# An antibody Fv against an RNase H-like domain protein

Target sequence: MSPPTSKKETQAFLGAIRFWKMHIPKYNQIVSPLYLVTRKKNNFHWSPKQQQAFTQIKQEIAHAVALGPVRTGPEVKNVLYSAAGNNGLS

Starting Fv, heavy and light chains: VH: QVQLVQSGAEVKKPGSSVKVSCKTSGGNFRAYPYNWVRQAPGQGPEWMGRVIPVFDTANYAQKFQGRITITADKSTSTAYMELSSLTSEDTAIYYCARPEGIAFPLILHYWGQGTLVTVSS VL: QSVLTQPPSASGTPGQRVTISCSGSSSKIGDYGVNWYQHLPGTAPKLLMSSDDDRPSGVPARFSGSKSGTSASLAISGLRSEDEADYYCASFDFSSNAFVFGGGTKLTVL

Modelled complex:
Amino acid sequence: MSPPTSKKETQAFLGAIRFWKMHIPKYNQIVSPLYLVTRKKNNFHWSPKQQQAFTQIKQEIAHAVALGPVRTGPEVKNVLYSAAGNNGLS
Amino acid sequence: QVQLVQSGAEVKKPGSSVKVSCKTSGGNFRAYPYNWVRQAPGQGPEWMGRVIPVFDTANYAQKFQGRITITADKSTSTAYMELSSLTSEDTAIYYCARPEGIAFPLILHYWGQGTLVTVSS
Amino acid sequence: QSVLTQPPSASGTPGQRVTISCSGSSSKIGDYGVNWYQHLPGTAPKLLMSSDDDRPSGVPARFSGSKSGTSASLAISGLRSEDEADYYCASFDFSSNAFVFGGGTKLTVL
């Protein structure tokens, strides 16, 4: 995926990575330079900080999806991650 | 080539349950979110929930909380949606759908052929 | 009722240009893009437009999309009889962690 070249493209990218947010440690710290690009008062500016954040968050998403959750016992898994019961999902 | 093949049509009585399968090929089954969307006659599509197999996590629309279960079987590359306590309002075509990959999870690129579930007494 | 609002029907004659609107609140339509699906009865829904105006490979150039504020539009130029279908807009709502859809527009080619 090529780096964003506009505020609009940056916003679209931020949406896509936000879907994965709960699986990314320190998400807000990693992506904060990208949110600066989308502020109304700022002109579009893509610096090494943006490029580093862009590269890092893509790597973290790919890593999280490859590894999956920390392995835990069935009891903990059913309480924390359960999709099987009715009200056990949040 | 990605394919999502769903189980066949079902006729159910009120109060019973239905479990629809979605067998997938092409790509990394465990990595993708599998979404379930239904469409009742004369109505727009309605998102029901999803599962992300690698995280073994599911999210459900509020409307279906308490009677829907969405699961994934990594060994058969198959996602499932089970809906209980059926009423005639649940008569619809049920679809599974997923994004093309992990880069664009907010877009449903691939859809199953649909499964008609008819609930009648 | 549908979270996104579409006209229930639209029509045109072959060769004409038709547009189908999709509106909603700013939290549901203005954030991360609107997608469009074409649905022919008896078939799977097909992704027609993504991210407001991106046309997937294999979709004819006569299909185009746009968004302004909380309103999105799908336009079909050079209307053909095979364009007769149901059309749905959709977006992702992070507040409910859900896809949300319009009620659909039945396009008739006269």

The target was a reverse transcriptase/retrotransposon-derived RNase H-like domain-containing protein from Sylvioidea, possibly a single domain of it. Positions are numbered sequentially along each chain, without an antibody numbering scheme. All structures were models of target and binder together, and every outcome was a prediction drawn from them, not a measurement.

The site was mostly helical. Target F19 and W20 formed its hydrophobic centre, surrounded by heavy P33, I52, F55 and P105 and light F92 and F94. The heavy chain also covered target V65, while the light chain reached target K8, Q11 and R18. Each mutant was compared with the parent, meaning the best design up to that point.

## CDR-H2 and the neighbouring loops

The first mutant carried heavy D to S at position 56, heavy T to V at 57 and light Y to R at 32. What followed for predicted binding was a large impairment, with no reliable placement on the target. The two heavy positions had contributed little contact, whereas light Y32 had rested on target Q11 and G15 and hydrogen-bonded to R18. An arginine there may have repelled target R18, though that mutation was not tested alone.

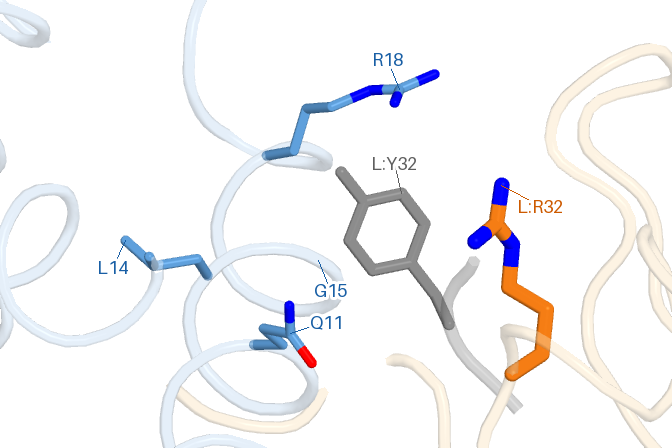
Light Y to R at 32 near target Q11, G15 and R18, with the old side chain gray, the new one orange and target residues blue. In every panel, a dashed line is a polar contact in that particular model; the text follows the consensus of the predictions, so the two can differ.

With heavy R to N at position 30, heavy A to Y at 103 and light D to F at 31, the computed verdict was improvement, and this mutant became the parent. Heavy A103 had only grazed the target, but the tyrosine lay against target M1, K58 and I61 and hydrogen-bonded to the K58 backbone. Light F31 settled on target Q11, which the aspartate had hardly reached. Heavy N30 gave up the arginine's backbone hydrogen bonds to target V65 and A66.

The pose shifted, and heavy I102 traded its packing on target W20 for I61 and A62. The added aromatic surface plausibly outweighed the losses, but the credit could not be divided among the mutations.

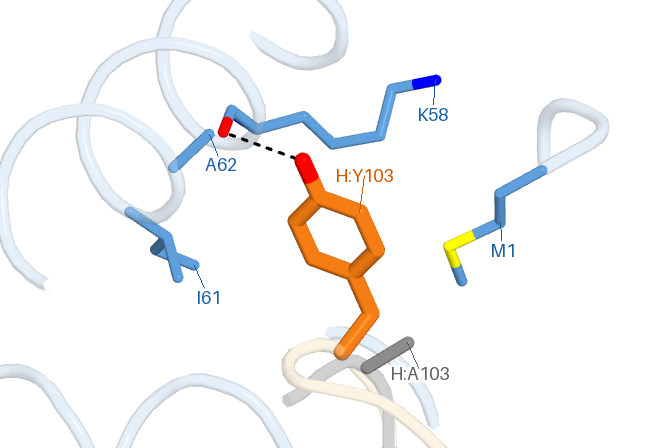
Heavy A to Y at 103 with target M1, K58, I61 and A62.

Modelling of heavy T to I at position 57, heavy Y to F at 103 and heavy P to R at 105 placed the mutant far below the parent. It had no dependable pose. Phenylalanine lacked the hydroxyl of heavy Y103, and heavy P105 had nestled against target A16, F19 and W20, probably a poor place for a long, charged side chain.

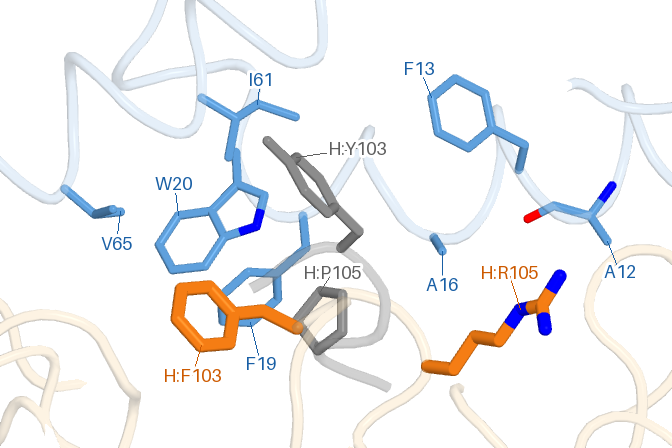
Heavy Y to F at 103 and P to R at 105, overlaid on the parent's pose, with target A16, F19, W20 and I61.

For heavy F to Y at position 55 alone, the predicted effect was strongly unfavorable. The phenylalanine had sat among target W20, H23, A64, V65, G68 and P69. The tyrosine met target L67 and V76 instead, in a shifted pose that also separated heavy I52 from target W20 and light F92 from target F19. The original pocket apparently had no room or polar partner for a hydroxyl.

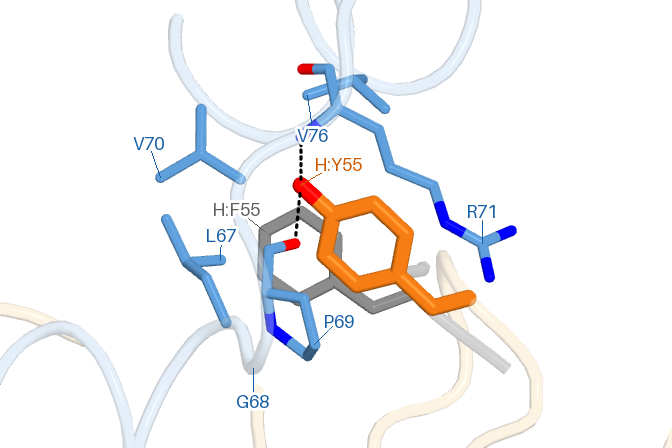
Heavy F to Y at 55, with the parent overlaid on the new pose, near target L67, G68, P69 and V76.

## CDR-H3 along the target helices

The binder was next changed by heavy Y to M at position 103, and predicted binding weakened. Methionine still touched target M1, K58 and I61 but made no hydrogen bond to the K58 backbone, and light F94 lost contact with target F19. Hydrophobic bulk alone seemed unable to replace a rigid ring with a polar tip.

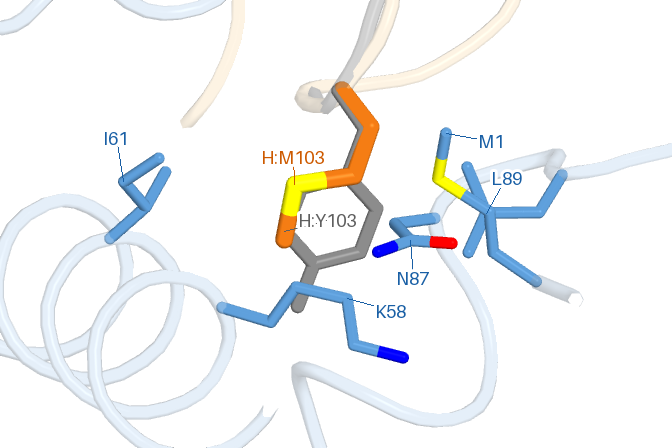
Heavy Y to M at 103, with the parent overlaid on the new pose, near target M1, K58 and I61.

When heavy F to P at position 104, heavy L to I at 106 and light F to A at 31 were introduced, the computed verdict was severe impairment. No convincing complex formed. The replaced residues had covered target M1, A16 and F19, and Q11, respectively. Proline and a beta-branched isoleucine may have distorted CDR-H3, while alanine removed the light-chain ring.

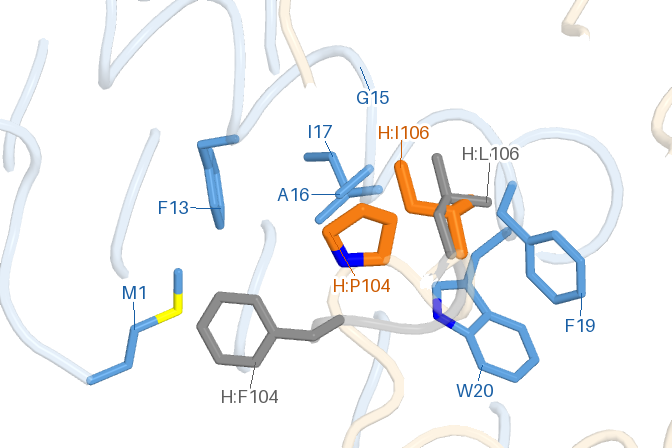
Heavy L to I at 106 and F to P at 104, overlaid on the parent's pose, with target M1, A16 and F19.

Heavy A to N at position 31, heavy F to V at 104 and heavy P to I at 105 ranked far below the parent in predicted binding. The pose was again uncertain. Heavy A31 had touched target V65, and heavy F104 target M1. Heavy P105 had lain on the hydrophobic centre, and the loss of its backbone constraint was one possible cause.

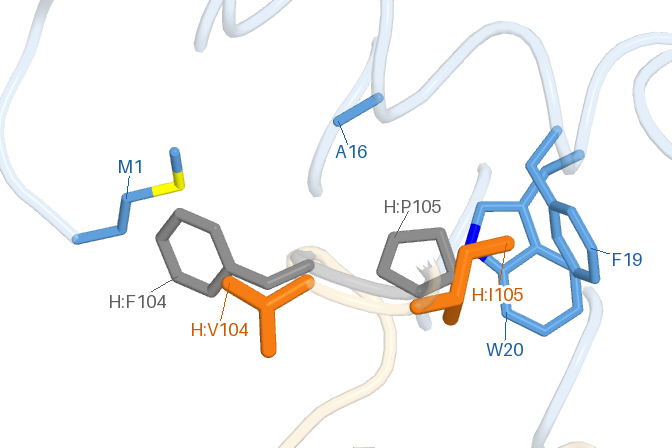
Heavy P to I at 105 and F to V at 104, overlaid on the parent's pose, with target M1, A16, F19 and W20.

The expected effect of heavy Y to A at position 103, light F to L at 31 and light F to D at 94 was very unfavorable. The model found no trustworthy pose. The mutant lacked the rings that had met target K58 and I61, Q11, and F19, and it put a charge where light F94 had covered a largely nonpolar patch.

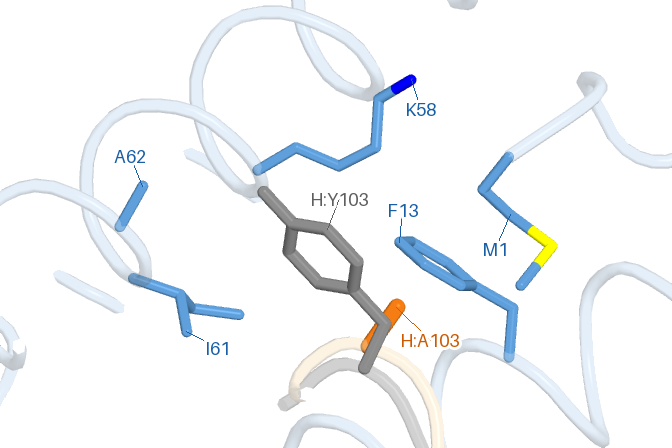
Heavy Y to A at 103 with target M1, K58 and I61.

## The light-chain aromatics and the F19 patch

Light F to Y at position 31 had no net effect on predicted binding, and the parent was kept. The tyrosine lacked the phenylalanine's steady contact with target Q11, and heavy F55 slipped off target P69. Neither contact appeared essential.

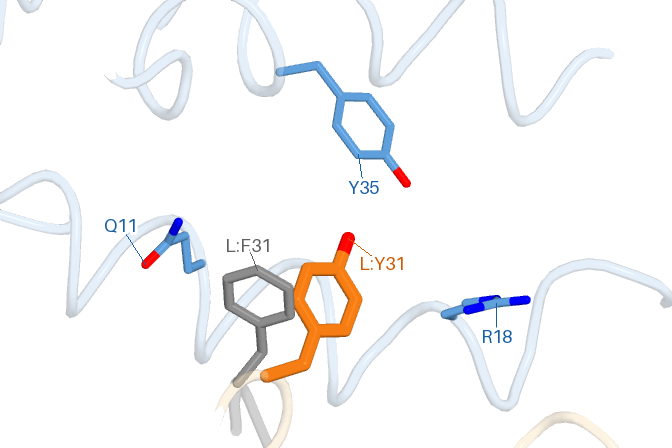
Light F to Y at 31 with target Q11, R18 and Y35.

With heavy F to Y at position 55, heavy P to I at 105 and light F to K at 92, the modelled verdict was a large impairment. No reliable pose emerged. All the replaced residues had touched target F19 or W20. Heavy Y55 had already been damaging alone, so the cost of the other mutations remained unknown.

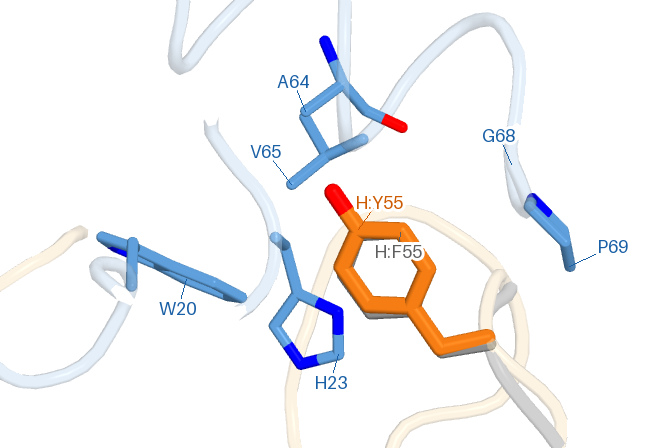
Heavy F to Y at 55, overlaid on the parent's pose, with target W20, H23, A64 and G68.

Modelling placed light F to Y at position 94 above the parent, and the mutation was carried forward. The phenylalanine had packed against target G15, R18 and F19. Tyrosine stayed on R18 and F19 and added hydrogen bonds to the target backbone at G15 and F19, although heavy F55 lost target P69. Here the hydroxyl had backbone partners within reach, which likely explained the gain.

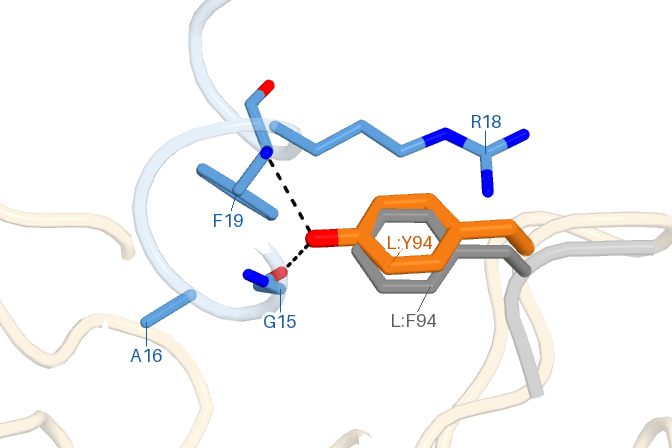
Light F to Y at 94 with target G15, A16, R18 and F19.

## CDR-H3 and its light-chain neighbours

For heavy D to N at position 56, heavy E to R at 100 and heavy F to S at 104, the predicted effect was about null, and the parent stayed. Heavy positions 56 and 100 made no lasting target contact before or after. Serine gave up the contact between heavy F104 and target M1, suggesting that it was dispensable.

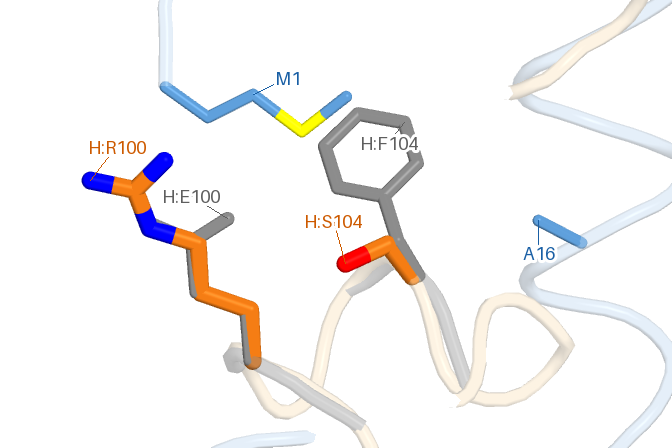
Heavy F to S at 104 and E to R at 100 with target M1 and A16.

The binder was then changed by heavy Y to A at position 103, heavy I to V at 107 and light Y to F at 94. Predicted binding fell steeply. Heavy A103 merely brushed target A16, light F94 kept its packing without the hydrogen bonds, and heavy position 107 remained out of contact. The pose shifted, with heavy I102 leaving target I61 and A62 for W20. Removing both tyrosines probably undid the earlier gains.

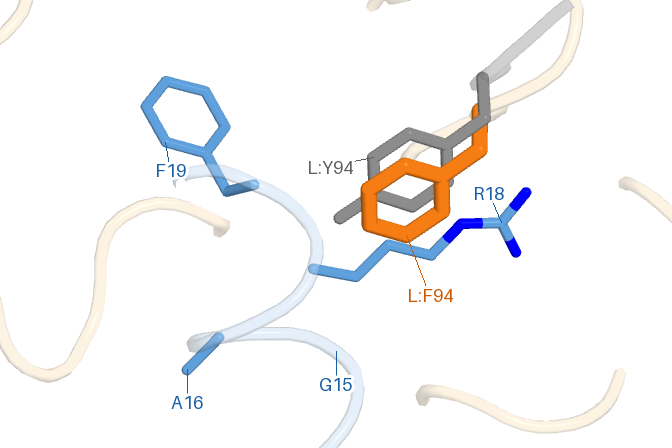
Light Y to F at 94 with target G15, A16, R18 and F19.

When heavy A to Y at position 31, heavy Y to I at 103 and heavy F to L at 104 were introduced, the computed verdict was major impairment. Packing largely survived, and heavy Y31 even reached target A66 as well as V65. However, heavy I103 made no hydrogen bond to target K58, and light Y32 lost its bond to target R18. The change at heavy 103 echoed the methionine mutant, but the contacts did not fully explain so large a drop.

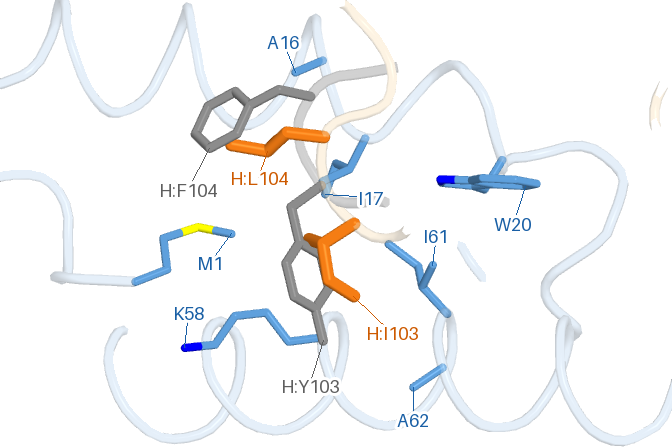
Heavy Y to I at 103 and F to L at 104 with target M1, K58 and I61.

Heavy F to S at position 104, heavy I to T at 107 and light N to D at 97 ranked above the parent in predicted binding, and this mutant replaced it. None of the new side chains held steady contact with the target. Elsewhere, heavy F55 regained target P69, light F31 reached target Y35, and light Y32 gained target A16 while losing its bond to R18. The benefit may have come indirectly from the loops resettling, and no single mutation could be credited.

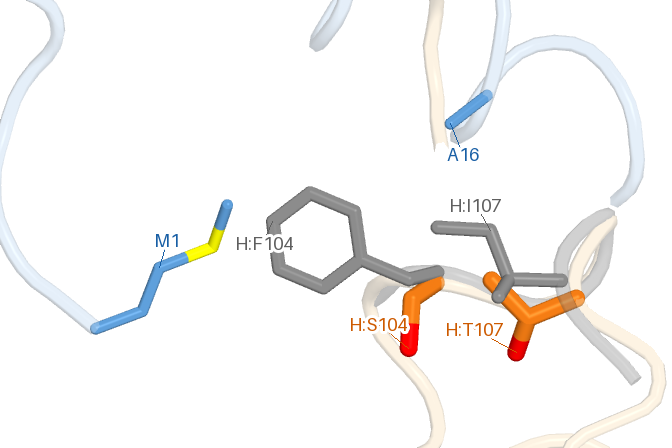
Heavy F to S at 104 and I to T at 107 with target M1 and A16.

The predicted effect of heavy Y to I at position 103, heavy L to P at 106 and light F to I at 31 was strongly unfavorable. Heavy I103 added target F13 and I17 to its contacts but lacked the K58 hydrogen bond. Heavy P106 scarcely reached target A16, where leucine had covered A16 and F19, and light I31 kept target Q11 but lost Y35. The pose shifted, and a new salt bridge from light D97 to target R18 did not make up for the losses.

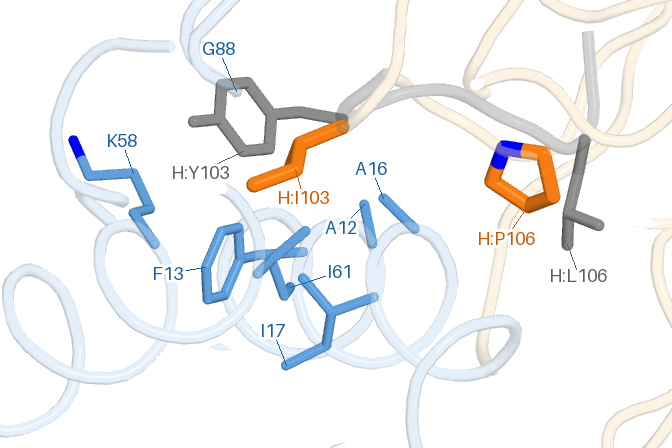
Heavy Y to I at 103 and L to P at 106 with target F13, A16, I17, K58 and I61.

## The interface as a whole

The best design carried heavy N30, Y103, S104 and T107 with light F31, Y94 and D97. Its modelled interface was confident, and its predicted binding was far better than that of the starting Fv.

Final Fv: VH: QVQLVQSGAEVKKPGSSVKVSCKTSGGNFNAYPYNWVRQAPGQGPEWMGRVIPVFDTANYAQKFQGRITITADKSTSTAYMELSSLTSEDTAIYYCARPEGIYSPLTLHYWGQGTLVTVSS VL: QSVLTQPPSASGTPGQRVTISCSGSSSKIGFYGVNWYQHLPGTAPKLLMSSDDDRPSGVPARFSGSKSGTSASLAISGLRSEDEADYYCASFDYSSDAFVFGGGTKLTVL

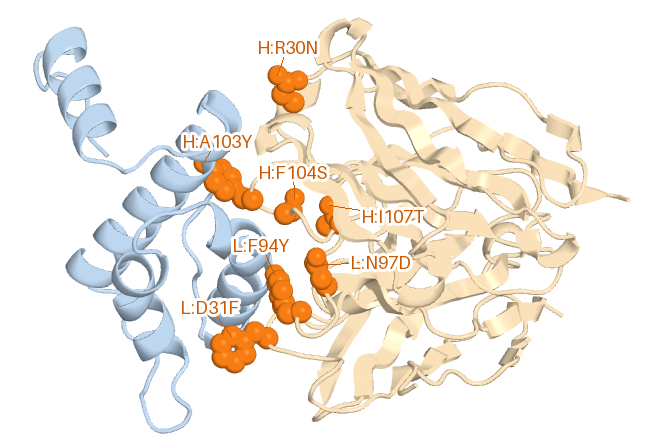
The final complex, with the target pale blue, the binder pale orange and side chains that differ from the start as orange spheres.

The predictions favored a close, mostly nonpolar cover over target F19 and W20, supplied by heavy P33, I52, F55, P105 and L106 and light F92. They favored tyrosine where the target backbone offered a hydrogen bond: at heavy 103 beside target K58, and at light 94 beside target G15, A16 and F19. Single mutants supported both choices. At the edges, light 31 accepted either phenylalanine or tyrosine, heavy 104 needed no ring, and light D52 paired with target K8.

The clearest changes to avoid were a hydroxyl on heavy F55 and a non-aromatic residue at heavy 103. Replacing heavy P105 or L106, or putting charge at light 32, 92 or 94, also went with poor predictions, though only in mutants that carried other mutations.